The target was an ANTAR domain-containing protein from an unclassified Mycobacterium.

Target sequence: MDGDARMLDRAEGVLIALRRCTIEAAFGEIVAASKRHRIPTLRIASALVALVQGAPPDDDATAAARYEWGTLLESLPVSSERVTPS

Starting nanobody, numbered sequentially along its chain: QVQLVESGGGLVQAGGSLRLSCAASGRTSSIVIMGWFRQAPGKERESVAAIRWSTGITHYADSVKGRFTISRDNSKNTVYLQMNSLKPEDTAVYYCAAETPDSTGPGDGYDYWGQGTQVTVSS

In silico complex, binder last:
Amino acid sequence: MDGDARMLDRAEGVLIALRRCTIEAAFGEIVAASKRHRIPTLRIASALVALVQGAPPDDDATAAARYEWGTLLESLPVSSERVTPS
Amino acid sequence: QVQLVESGGGLVQAGGSLRLSCAASGRTSSIVIMGWFRQAPGKERESVAAIRWSTGITHYADSVKGRFTISRDNSKNTVYLQMNSLKPEDTAVYYCAAETPDSTGPGDGYDYWGQGTQVTVSS
């Protein structure tokens, strides 16, 4: 099973790619989102990764991730393999 | 379980410096993020700085950026907050906190908190 440190790394990588920012800025953005929504940093990072894959669970962390990053993600291409919604 | 103990608080004049320490014990291998928070009387607790335990990547609140530095010493399971150019508005109880994979509560995403250490900056 992936460790929570790896999920945070994945979320930071997503933001680096989409915003062309530093890893410090990506970490800070995830931490700031965590504080705005009062959701653990690791949970909101996992929600971002799940949201990008298109099959997020229906929970508070996913709602927070949609609030923070939903518009950023709307214009991205989808691969020929569909990600099944949960 | 993780236990956190802060030290290094005290009284200091404006423009001075102070270094806080936070020693972690117990299941420290489960720590992913360490952070410093502060709470002034009558105010909500606010984040000051955070550090990723394994990588050392840091984040700071805008109000302290350039004046405070969070760092770690992996060999001692200790996190530091170096506070320079202190201002009276930095007066607060400072708390060390840790996030682990099992963090679930509304404690700003952190499961474990120290007892706090008072920092008082006189004008």

All structures and changes in binding described here were predicted by computation, and none was measured.

## Trial 1: I33S/G109L

The binder's Ile33, in CDR1, lay against Leu8, Phe27 and Thr41 of the target, while Gly109 in CDR3 only grazed the target's Ile39 and Pro40. The double mutant ranked lower than the starting design, which remained the running best. No reliable pose emerged. Serine may have left a hydrophobic patch uncovered, or leucine may have crowded the loop; the trial could not separate these effects.

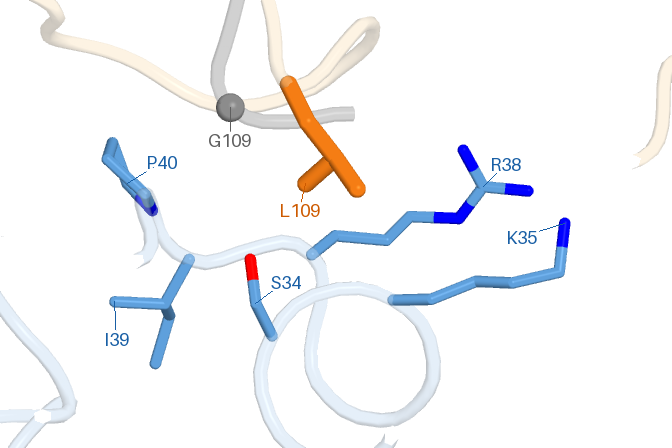
G109L near the target's Ile39 and Pro40, with the old side chain in gray, the new one in orange and target residues in blue. These views use one predicted model apiece and draw its polar contacts as dashes; some don't hold up in repeat predictions, and the text doesn't count them.

## Trial 2: S103R

Ser103 in the binder's CDR3 rested on the target's Pro40. Its replacement by arginine was predicted to be harmless but brought no gain, and was not kept. Arg103 found no lasting partner, suggesting that the serine contact contributed little.

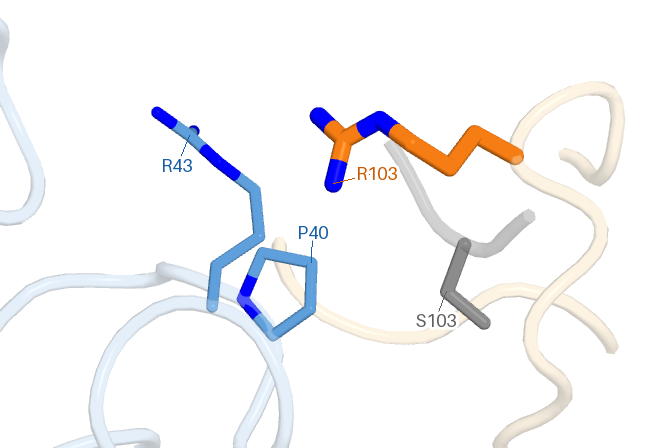
S103R with the target's Pro40 and Arg43.

## Trial 3: R52F/G109E

Arg52 in the binder's CDR2 formed salt bridges with the target's Asp9 and Glu12, hydrogen-bonded to the Ala5 backbone and leaned on Leu8 and Phe27. The binder's Gly109 was marginal to the interface. Together, the mutations were predicted to be severely damaging and were discarded. The variant could not be placed with confidence. Removing a positive charge from beside acidic residues was a plausible cause, although the new glutamate may have shared the blame.

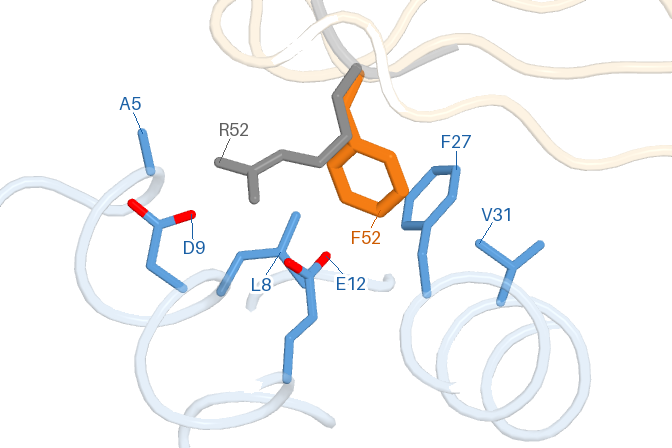
R52F, overlaid on the earlier design's pose, with the target's Leu8, Asp9, Glu12 and Phe27.

## Trial 4: H59Y

The binder's His59, in CDR2, covered Phe27, Gly28 and Val31 on a target helix. With tyrosine there, the design ranked about level, and the running best stood. Tyr59 touched the same residues, so either ring seemed to suit this surface. A salt bridge also appeared between the binder's Asp108 and the target's Arg38, without evident benefit.

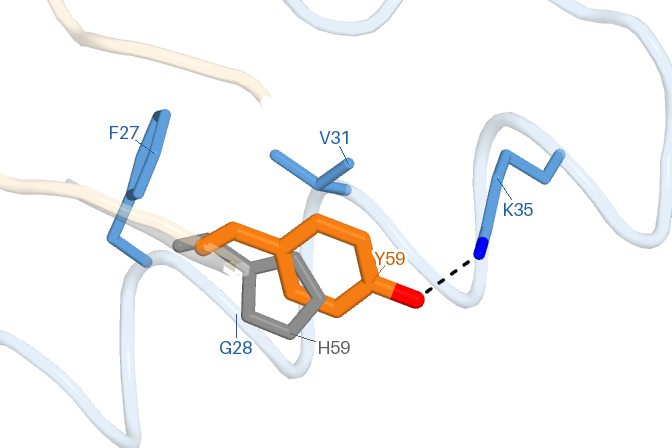
H59Y beside the target's Phe27, Gly28 and Val31.

## Trial 5: R52K

This mutation exchanged the binder's Arg52, partner of the target's Asp9 and Glu12, for another basic residue. The calculation favored it, and it became the running best.

Lys52 kept the salt bridges and the contacts with Leu8 and Phe27, and lay against Glu12, though the hydrogen bond to Ala5 disappeared. In CDR3, the binder's Asp108 paired with the target's Arg38 and hydrogen-bonded through its backbone to Lys35, which the binder's Tyr110 now touched too. The slimmer lysine may have supplied the same charge while letting the binder settle more closely.

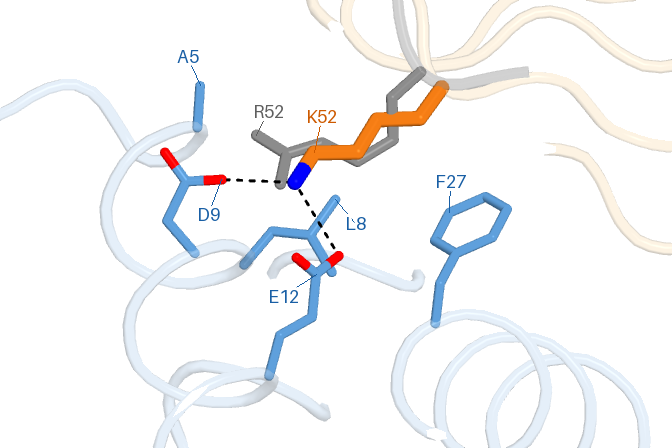
R52K among the target's Ala5, Leu8, Asp9, Glu12 and Phe27.

## Trial 6: P101K

In the running best, Pro101 of CDR3 sat against the target's Leu42. Lysine was predicted to be tolerated, with no advantage, and was not retained. It merely brushed Leu42 and the target's N-terminal residues. The target's Lys35 gained a hydrogen bond from the binder's Ser47 but lost its contacts with Asp108 and Tyr110, changes that may have offset one another.

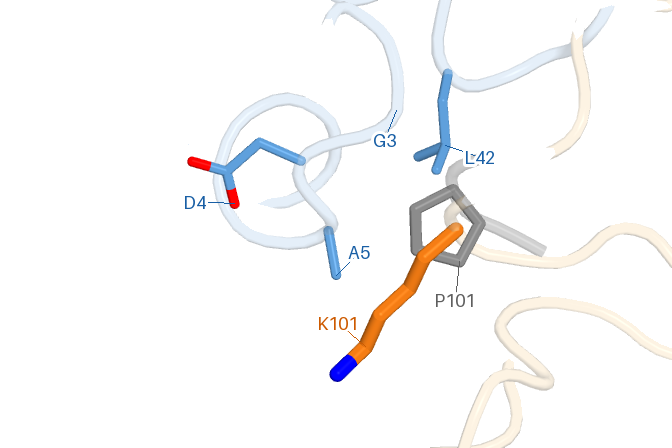
P101K near the target's Gly3, Asp4, Ala5 and Leu42.

## Trial 7: I57H/P101L

The binder's Ile57, in CDR2, touched the target's Ile23, Glu24 and Phe27, and its Pro101 touched Leu42. This pair of mutations ranked higher and was carried forward.

His57 kept the isoleucine's partners, and neighboring Thr58 now hydrogen-bonded to the target's Glu24 through both backbone and side chain. Leu101 lay along the target's Gly3, Asp4 and Ala5. The binder's Ile33 lost touch with Leu8, and Lys52 no longer lay against Glu12, though their salt bridge survived. The new hydrogen bonds offered a likely explanation, but this trial alone could not divide the credit.

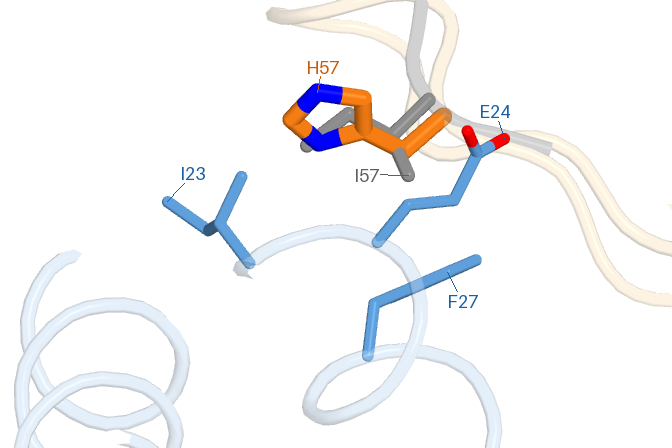
I57H against the target's Ile23, Glu24 and Phe27.

## Trial 8: I33M/D108N

The binder's Ile33 contacted the target's Phe27 and Thr41, and its Asp108 formed a salt bridge with Arg38. The combination was expected to hurt binding and was dropped. Met33 retained Phe27 but traded Thr41 for Val31, while the uncharged Asn108 scarcely reached Arg38. Either the altered fit or the weakened contact with the arginine could have been responsible.

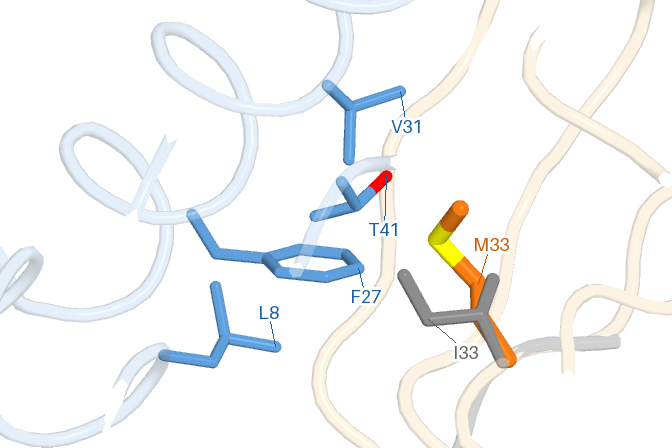
I33M with the target's Leu8, Phe27, Val31 and Thr41.

## Trial 9: I51V/T58S

In the binder's CDR2, Ile51 just skimmed the target's Phe27, and Thr58 hydrogen-bonded to Glu24. Shortening both side chains left the ranking essentially unchanged, and the running best was kept. Val51 stayed peripheral and Ser58 preserved the hydrogen bonds, so the threonine's methyl group appeared dispensable. The binder's Leu101 slipped off the target's Asp4 at no apparent cost.

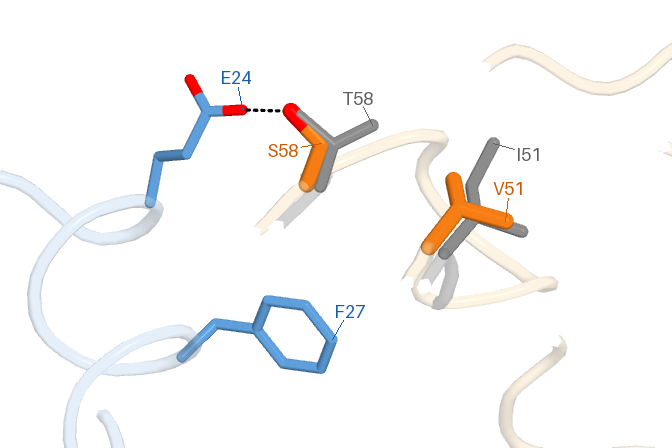
T58S and I51V with the target's Glu24 and Phe27.

## Trial 10: I33A/K52S

The binder's Ile33 and Lys52 both lay against the target's Phe27, with the isoleucine also reaching Thr41 and the lysine engaging Leu8, Asp9 and Glu12. The calculation strongly disfavored this variant, which was set aside. It yielded no trustworthy pose. Such small side chains presumably could neither cover the aromatic ring nor balance the acidic pair, though their separate costs remained unknown.

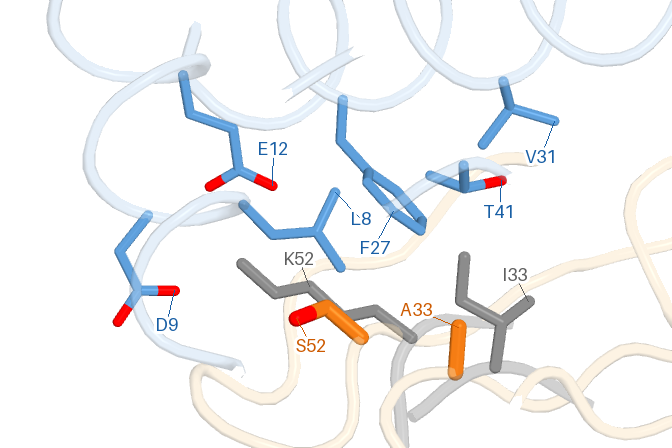
K52S and I33A near the target's Leu8, Asp9, Glu12, Phe27 and Thr41.

## Trial 11: G105R

Gly105 in the binder's CDR3 had only glancing contact with the target's Pro40. Arginine was expected neither to help nor to hurt, and was not adopted. Its contact with Pro40 was equally faint, probably because this part of the loop lay at the rim of the interface. The binder's Leu101 again lost touch with the target's Asp4.

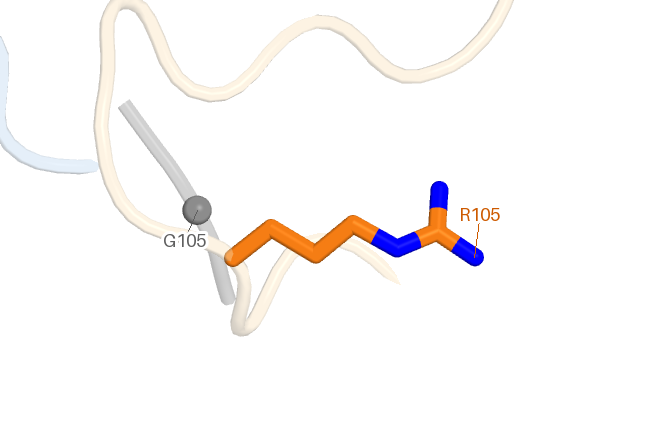
G105R, with no target residue close enough to be drawn.

## Trial 12: V32L/D108Y

Val32 in the binder's CDR1 hardly reached the target's Leu8, while Asp108 was paired with Arg38. These mutations were predicted to be advantageous, and the variant became the running best.

Leu32 spanned the target's Leu8 and Leu42, and Tyr108 lay against Arg38 in place of the salt bridge. The binder's Leu101 gave up its contact with Asp4. The longer leucine probably buried more hydrophobic surface, and an aromatic ring can make a good partner for arginine, but neither mutation was tested alone.

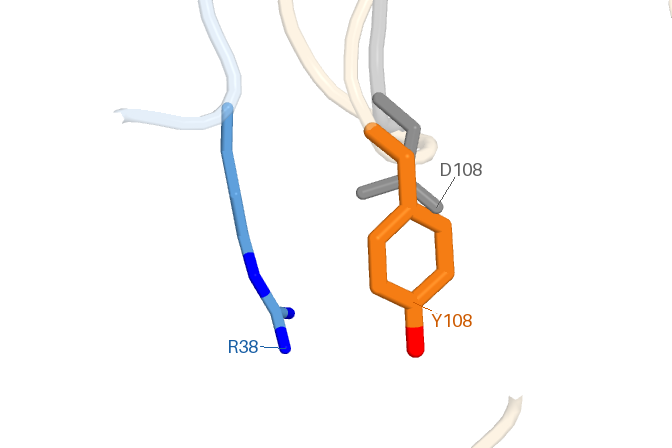
D108Y beside the target's Arg38.

## Trial 13: E99V

Glu99 in the binder's CDR3 nestled against the target's Pro40 and Thr41, hydrogen-bonding to the Thr41 side chain and to the backbone of Thr41 and Leu42. The valine variant ranked far lower and was rejected. Its position on the target could no longer be predicted reliably. A carboxylate is well suited to accepting hydrogen bonds from exposed amides at the start of a helix, and valine, short and nonpolar, probably left those groups unsatisfied.

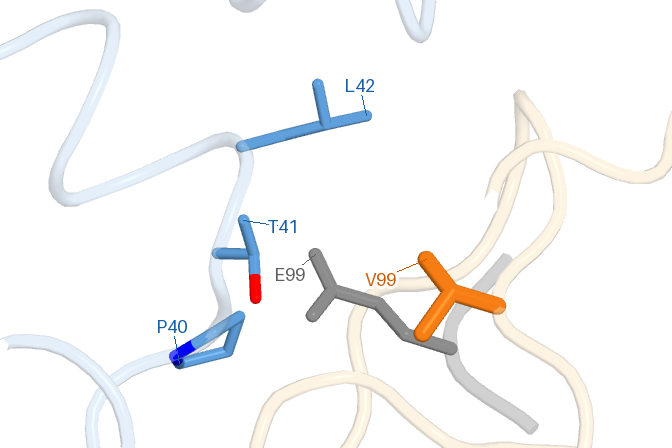
E99V with the target's Pro40, Thr41 and Leu42.

## Trial 14: H57I

This mutation restored the original isoleucine in place of the binder's His57, which touched the target's Ile23, Glu24 and Phe27. The reversion was predicted to be harmful, so histidine stayed. Ile57 met the same residues, and the binder's His59 regained Phe27, but Thr58 lost its hydrogen bonds to Glu24. Mirroring trial 7, this suggested that histidine helped by positioning its neighbor.

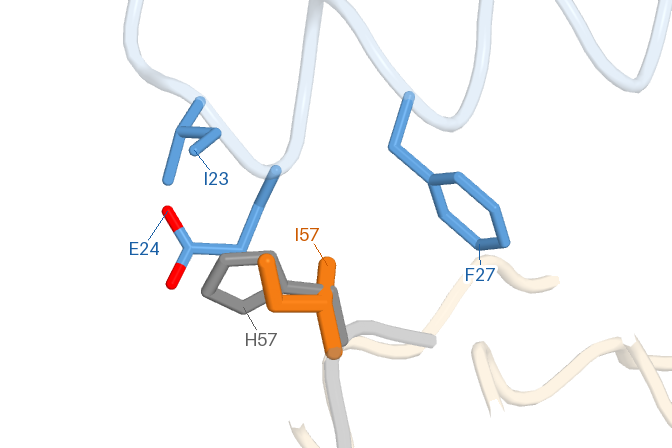
H57I against the target's Ile23, Glu24 and Phe27.

## Trial 15: T58L/H59Y

The binder's Thr58 hydrogen-bonded to the target's Glu24, and its His59 rested over Gly28. The calculation disfavored the pair, leaving the running best in place. Leu58 kept only the backbone hydrogen bond, while Tyr59 touched Gly28 and Val31. Since H59Y had been neutral in an earlier background, and serine had been tolerated at position 58, loss of that position's hydroxyl was the likelier cause.

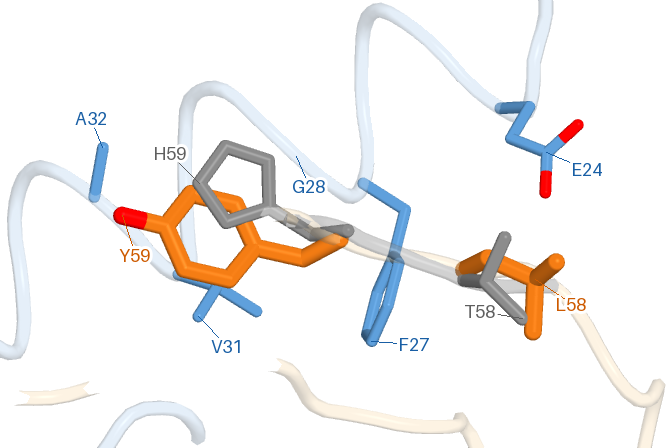
H59Y and T58L along the target's Glu24, Phe27, Gly28 and Val31.

## Trial 16: Y110E

Tyr110 in the binder's CDR3 lay against the target's Lys35. Glutamate made no appreciable difference to the ranking and was not kept. It formed a salt bridge with Lys35, while the binder's Glu99 lost its hydrogen bond to the Leu42 backbone. The ion pair may simply have compensated for the contacts given up.

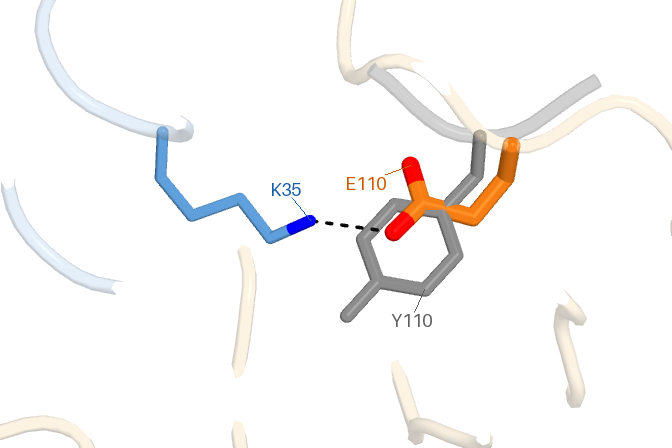
Y110E beside the target's Lys35.

## What the predictions favored

The best design came from trial 12 and carried V32L/R52K/I57H/P101L/D108Y. It ranked far higher than the starting nanobody, and its interface was predicted with confidence.

Final sequence: QVQLVESGGGLVQAGGSLRLSCAASGRTSSILIMGWFRQAPGKERESVAAIKWSTGHTHYADSVKGRFTISRDNSKNTVYLQMNSLKPEDTAVYYCAAETLDSTGPGYGYDYWGQGTQVTVSS

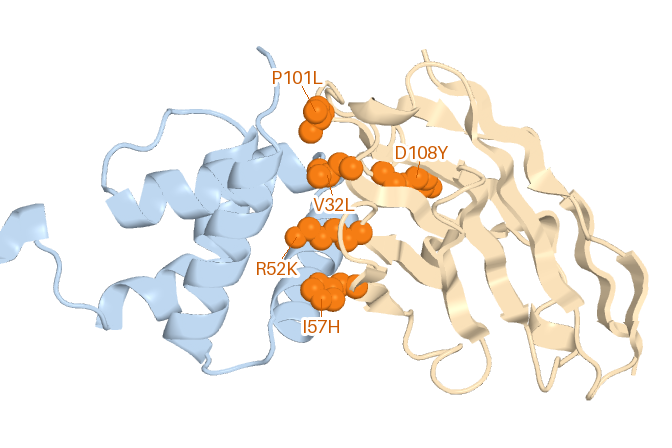
The final complex, with the target in pale blue, the binder in pale orange and side chains that differ from the start as orange spheres.

The predictions favored a binder that combined hydrophobic cover with well-placed polar groups. Glutamate at binder position 99 served the target's Thr41 and Leu42, and a positive charge at 52, preferably lysine, met Asp9 and Glu12. Around the target's Phe27, the preferred residues were isoleucine at 33 and histidine at 57, with a small hydroxyl side chain at 58 for Glu24. Leucine at 32, covering the target's Leu8 and Leu42, and tyrosine at 108, against Arg38, were favored as a pair. Leucine at 101 lay by the target's Gly3 and Ala5, although its own contribution was never isolated.

Binder positions 59 and 110 accepted alternatives, and adding positive charge at 101, 103 or 105 brought no predicted gain. The clearest changes to avoid were replacing Glu99 with a nonpolar residue and reverting His57 to isoleucine. On the less direct evidence of paired mutations, the calculation also disfavored removing the charge at 52, replacing Ile33, substituting Gly109 and giving up the hydroxyl at 58.